# Reshaping a minibinder against MraZ

Here is our target, the transcriptional regulator MraZ: MNRFLSNATNRIDAKGRVSVPAAFRSVLTERNIQELYCFQDFVFPAISVGGLDLLDRFERQIAADDPFSPAANQMSLLIHGGGVFVRLDAEGRLMVTDFIRDFTGITNEVTFVGRADHFQLWQPEAFQALQAQAREERKLAGRRSE

And here is our starting minibinder, 89 residues long: SSEEEIMERAKRIAERLLEVVKDPEDRRYAERMVRNAARMIDPAVRLLYLIIAIPVVIILARKRGRGGDEVVRRLEELLEELEELKREL

Let's look at the site. MraZ presents a loop carrying F42, V43, F44 and P45, along with helical stretches around Q74, around D102 and F103, and from E125 to E137. The binder faces them mainly with helices 2 and 3 and the loop between.

Every structure and outcome here is computed rather than measured, so real binding may differ. Each trial swaps binder residues in the current lead, our best design so far.

## Trial 1: V56->K

Computationally, the binder carrying V56->K binds far worse than the starting design. In helix 3, V56 rests against the target's E125 and A126. With lysine, no reliable pose emerges. Its charge might suit E125, but the long side chain probably lacks room.

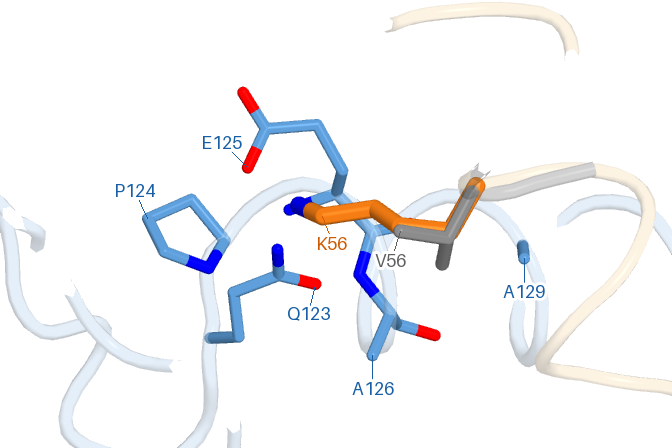
V56->K laid onto the earlier pose near target E125 and A126, with the old side chain gray, the new orange and target residues blue. Throughout, dashed lines are the polar contacts of just the one model drawn; a bond that most other predictions lack is treated as absent in the text.

## Trial 2: M40->Q/I41->S

If we make M40->Q/I41->S, predicted binding is much weaker. In the binder's loop, position 40 trades packing against target F42 and L78 for a hydrogen bond to F42's backbone. Position 41 loses hold of target P70 and Q74. Lost nonpolar contact may explain it, though this trial cannot separate the swaps.

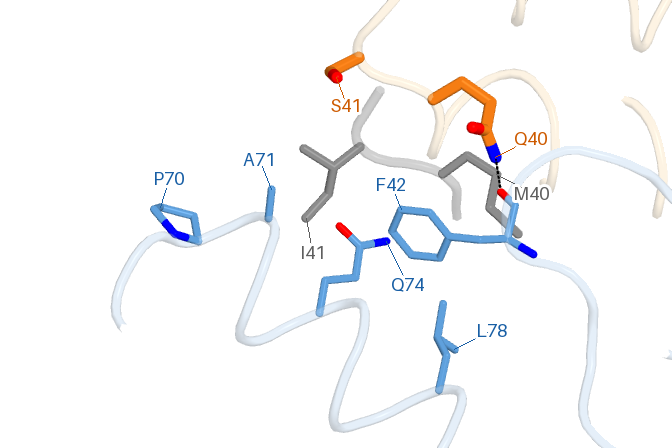
M40->Q/I41->S beside target F42, P70, Q74 and L78.

## Trial 3: V45->L/I59->P

Swapped into the current lead, V45->L/I59->P severely impairs modelled binding. These helix 3 positions still touch target V43 and E125, respectively, but hydrogen bonds to target F103 and Q74 disappear elsewhere. Proline within a helix is the natural suspect, although leucine may contribute.

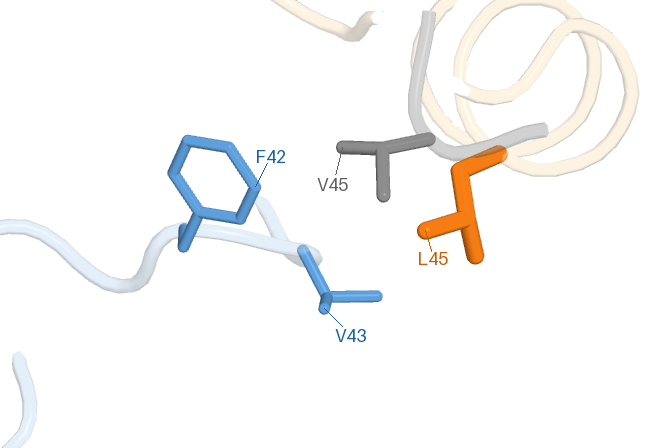
V45->L beside target F42 and V43.

## Trial 4: I41->P

The binder carrying I41->P compares favorably with the current lead in predicted binding, so we keep it. Proline still touches target Q74, but gives up the backbone hydrogen bond to it and the contact with target P70. The contacts don't explain the gain; perhaps proline steadies the loop.

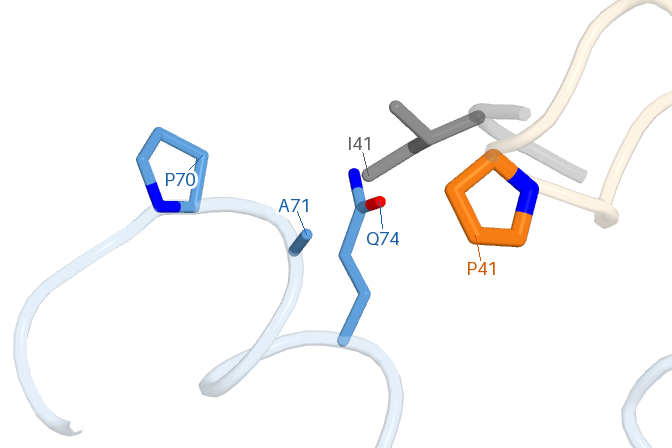
I41->P beside target P70, A71 and Q74.

## Trial 5: V56->G/I59->Y

Make V56->G/I59->Y, and the binder is expected to bind far worse. Both original helix 3 residues lean on target E125, and the variant cannot be placed with confidence. Glycine may loosen the helix and remove packing, or tyrosine may crowd the interface.

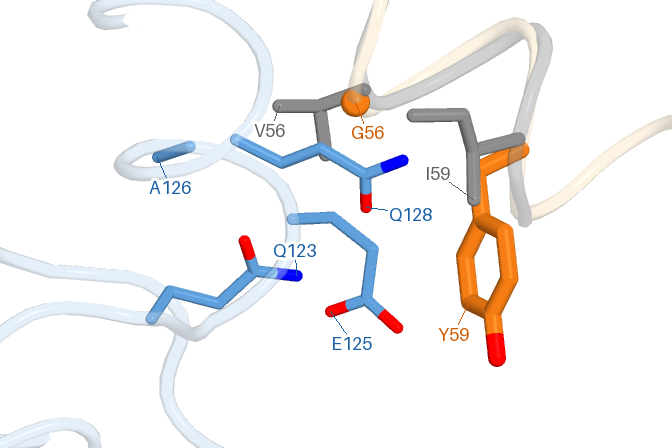
V56->G/I59->Y laid onto the earlier pose near target E125, A126 and Q128.

## Trial 6: R32->N

Introducing R32->N weakens predicted binding. From helix 2, arginine lies against target D102 and hydrogen-bonds to its backbone. Asparagine only grazes that residue, presumably because it lacks the reach.

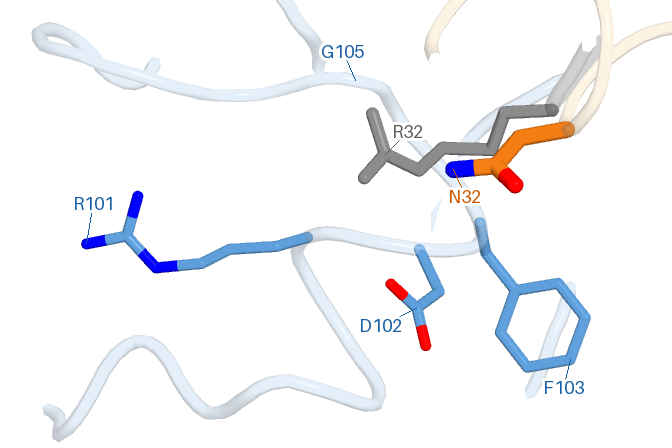
R32->N beside target R101, D102 and F103.

## Trial 7: P41->G/L48->Q

Computationally, P41->G/L48->Q binds less well than the current lead. Glycine nearly loses target Q74. In helix 3, glutamine retains leucine's contact with target F44 and adds a hydrogen bond to target Q133. A floppier loop or a more polar neighbor for F44 could outweigh that bond.

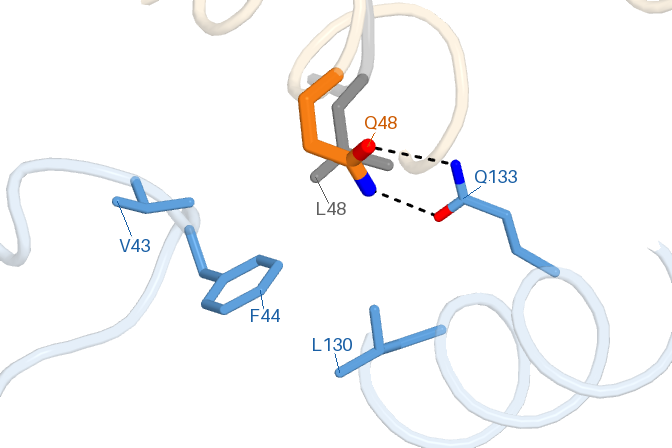
L48->Q beside target F44, L130 and Q133.

## Trial 8: Y49->R

With Y49->R, the binder is predicted to bind much less well. This helix 3 position still meets target F44, P45 and F103, but its hydrogen bond to F44's backbone goes, as does the bond from binder N36 to F103. A charge probably sits poorly among these nonpolar rings.

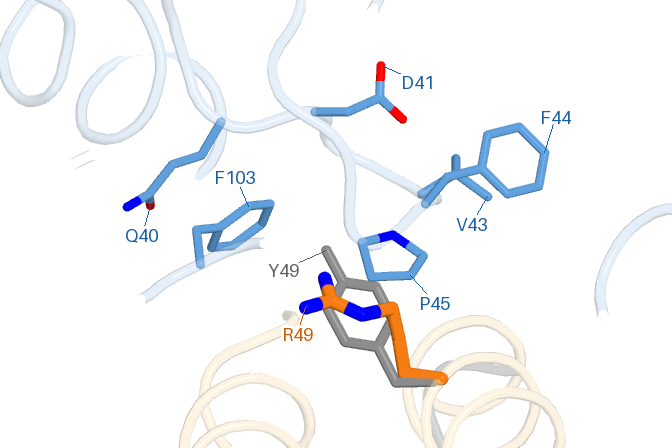
Y49->R beside target F44, P45 and F103.

## Trial 9: M33->L/N36->I

Placed in the current lead, M33->L/N36->I sharply reduces computed binding. In helix 2, M33 touches target T104, while N36 contacts target F103 and hydrogen-bonds to its backbone. The variant has no dependable pose. Isoleucine's side chain cannot make that bond, a plausible cause, though neither swap is isolated.

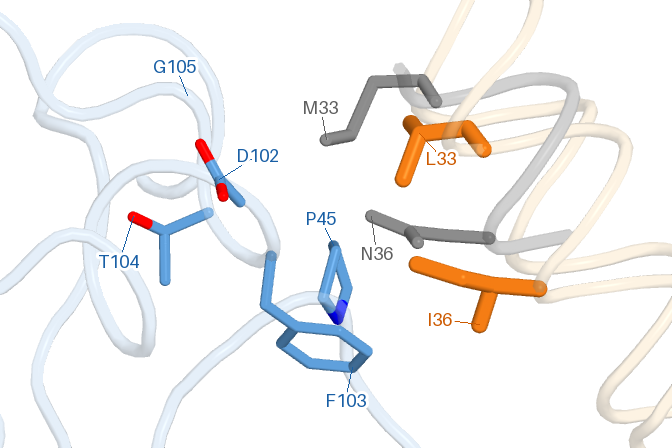
M33->L/N36->I beside target D102, F103 and T104.

## Trial 10: V56->Y

In the model, the binder carrying V56->Y binds far less favorably than the current lead. Valine's fit against target E125 and A126 again gives way to an uncertain pose. Taken with lysine and the paired glycine swap, this suggests a space suited to a compact nonpolar side chain.

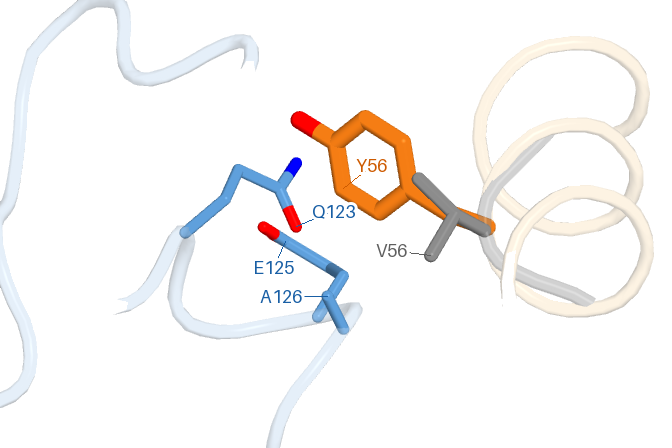
V56->Y laid onto the earlier pose near target Q123, E125 and A126.

## Trial 11: I52->L

If we make I52->L, expected binding falls steeply. Both helix 3 side chains reach target P45 and L130, but leucine touches target A129 instead of A126. That modest shift hardly explains so large a loss; the branching of the side chain may be what matters.

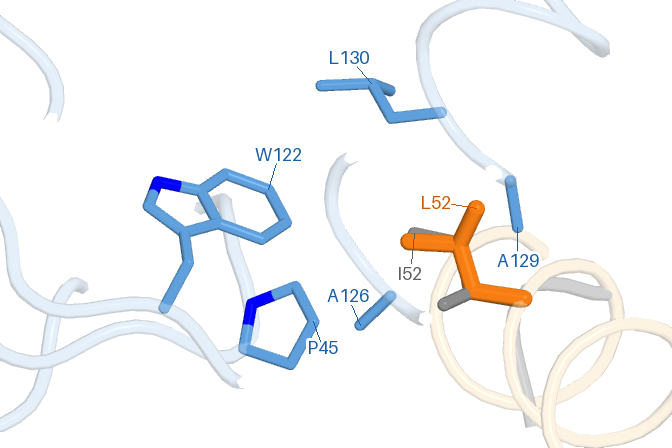
I52->L beside target P45, A126, A129 and L130.

## Trial 12: R32->Y

Swapping in R32->Y greatly impairs predicted binding. Tyrosine merely brushes target R101 and D102, losing the hydrogen bond to D102's backbone, although binder M33 gains contact with target P45. As with asparagine, arginine's flexible reach and positive charge seem to be missed.

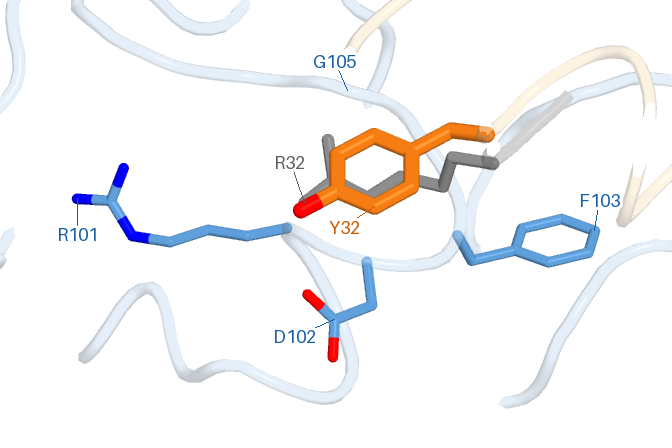
R32->Y beside target R101, D102 and F103.

## Trial 13: M40->Q

Computationally, M40->Q binds comparably to the current lead, which stays. By now, methionine only skims target D41, F42 and L78, and glutamine similarly skims target F42 and F103. This points toward I41->S as the trouble in trial 2, although the loop has since changed.

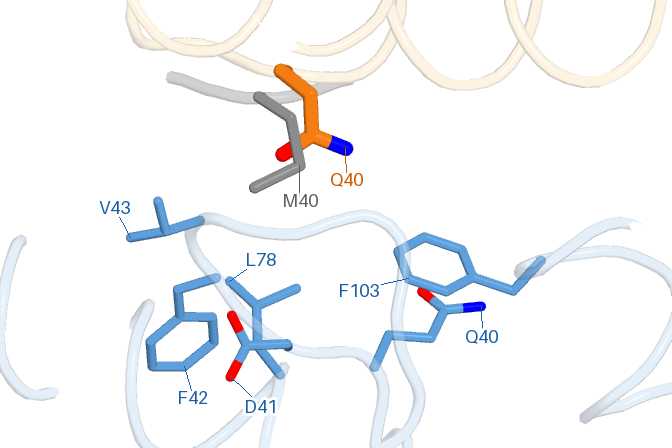
M40->Q beside target F42, L78 and F103.

## Trial 14: K86->Q

Make K86->Q, and the binder is expected to bind worse. From helix 4, lysine forms a salt bridge with target E137. Neutral glutamine makes only glancing contact with target Q133 and E137, suggesting that the charge pair contributes.

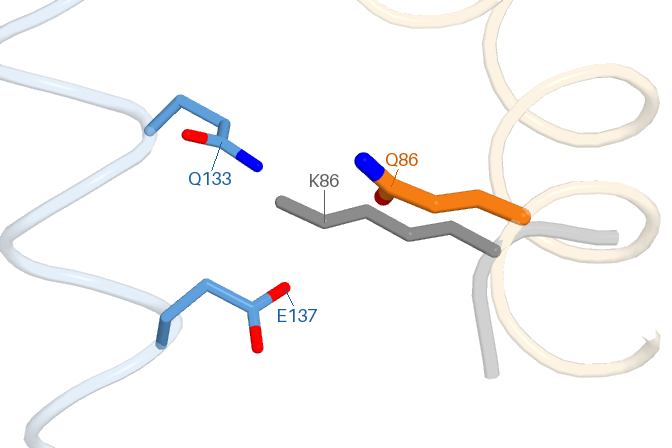
K86->Q beside target Q133 and E137.

## Trial 15: Y49->F/E83->Q

Introduced together, Y49->F/E83->Q boosts predicted binding, and both swaps carry forward. Phenylalanine loses tyrosine's hydrogen bond but stays nestled against target F44, P45 and F103. In helix 4, where E83 has no steady partner, Q83 hydrogen-bonds to target Q133. Binder M40 also gains packing against target F103. Either swap, or both, could supply the gain.

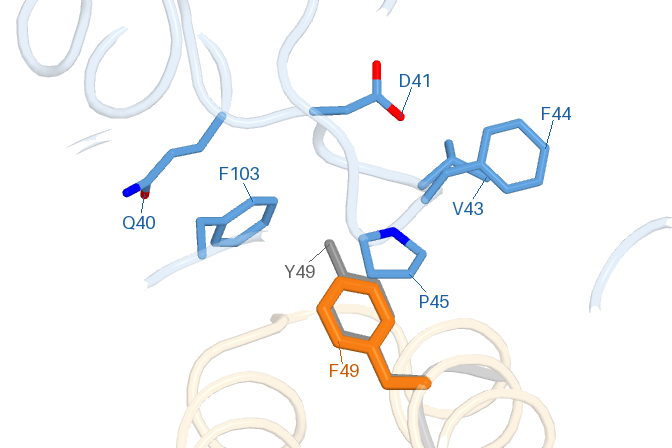
Y49->F beside target F44, P45 and F103.

## Trial 16: F49->I

The binder carrying F49->I compares very unfavorably with the current lead in modelled binding. Isoleucine loses target F44, P45 and F103, and scarcely reaches target V43. The pose shifts, and binder N36 loses its hydrogen bonds to the target backbone. Alongside the arginine result, this suggests the position needs an aromatic ring.

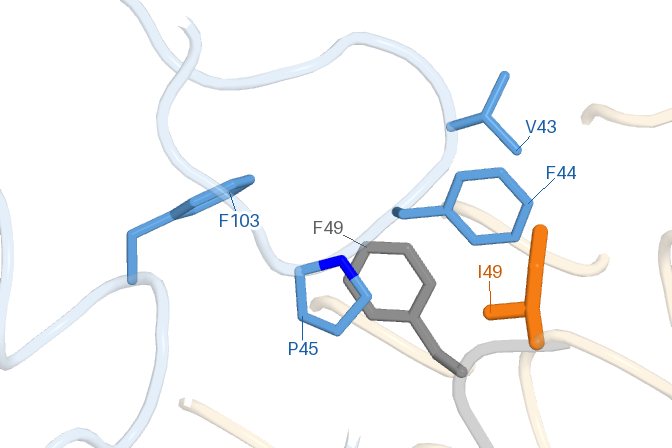
F49->I beside target V43, F44, P45 and F103.

## Trial 17: P55->A

If we make P55->A, the binder is predicted to bind better, so we keep it. Alanine touches target A129 more lightly than proline does, while binder I59 gains contact there. Removing a proline may let helix 3 settle more comfortably against the target.

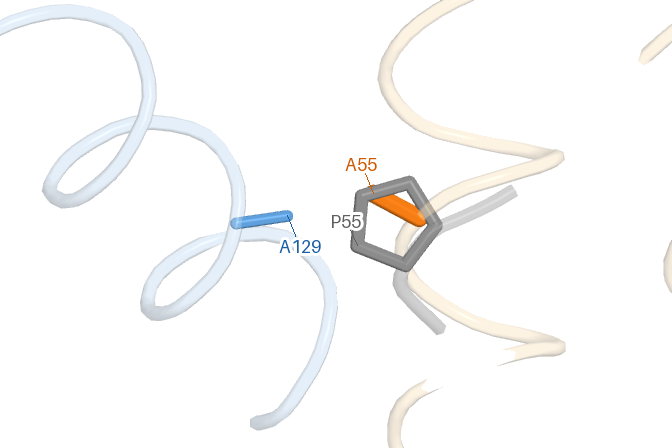
P55->A beside target A129.

## Trial 18: I59->L

Swapped into the current lead, I59->L leaves computed binding about the same, so isoleucine stays. Leucine retains target E125 but loses Q128 and A129, while binder R87 picks up target L140. Those changes may offset each other.

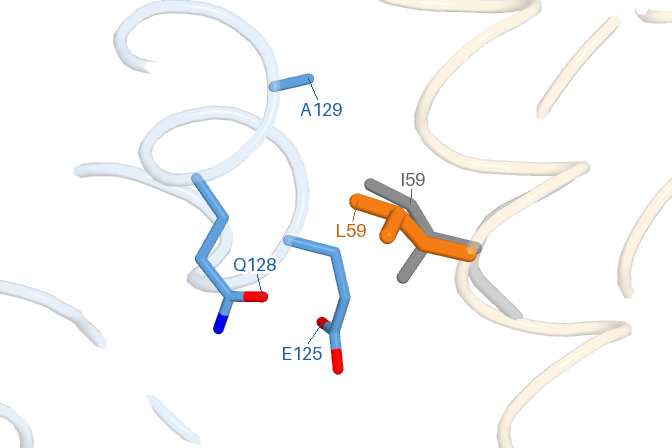
I59->L beside target E125, Q128 and A129.

## Trial 19: L60->H

Computationally, L60->H binds about as well as the current lead, and is not adopted. Either side chain rests on target E125 from helix 3, although binder I59 loses target A129 in the variant. This position seems to tolerate some polarity.

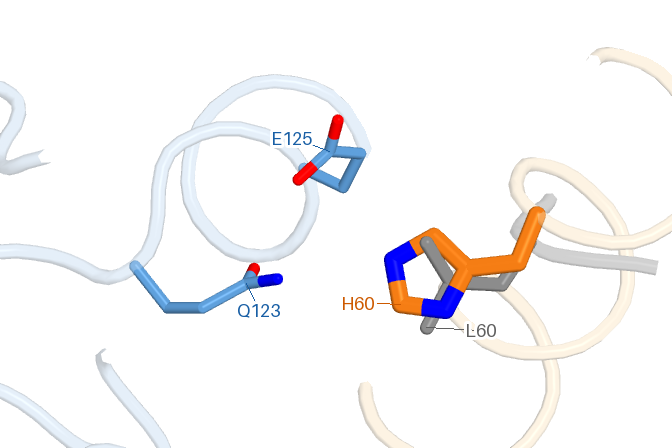
L60->H beside target Q123 and E125.

## The design with I41->P/Y49->F/P55->A/E83->Q

Our overall best carries these four swaps and is predicted to bind far better than the start, with a confidently modelled interface.

Here is its sequence: SSEEEIMERAKRIAERLLEVVKDPEDRRYAERMVRNAARMPDPAVRLLFLIIAIAVVIILARKRGRGGDEVVRRLEELLEELQELKREL

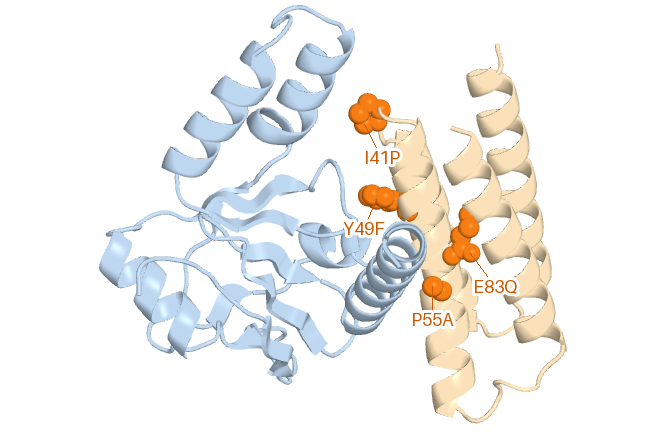
The final complex, with MraZ pale blue, the binder pale orange and the side chains changed from the start as orange spheres.

So what does MraZ want? At the center, the predictions favor an aromatic ring at binder position 49 against target F44, P45 and F103, flanked by binder V45 and L48. They favor isoleucine at 52, against target P45, A126 and L130, and compact valine at 56, against target E125 and A126.

Around that core, they favor well-placed polar partners: binder R32 for target D102, binder K86 for target E137 and, on evidence from paired swaps only, binder N36 for the backbone of target D102 and F103, and binder Q83 for target Q133. Proline suits the binder's loop at 41, while alanine suits its helix at 55. Binder positions 40, 59 and 60 allow some latitude.

What the predictions advise against in the binder is arginine or isoleucine at 49, leucine at 52, long or bulky side chains at 56, giving up the positive charges at 32 and 86, and probably proline within helix 3.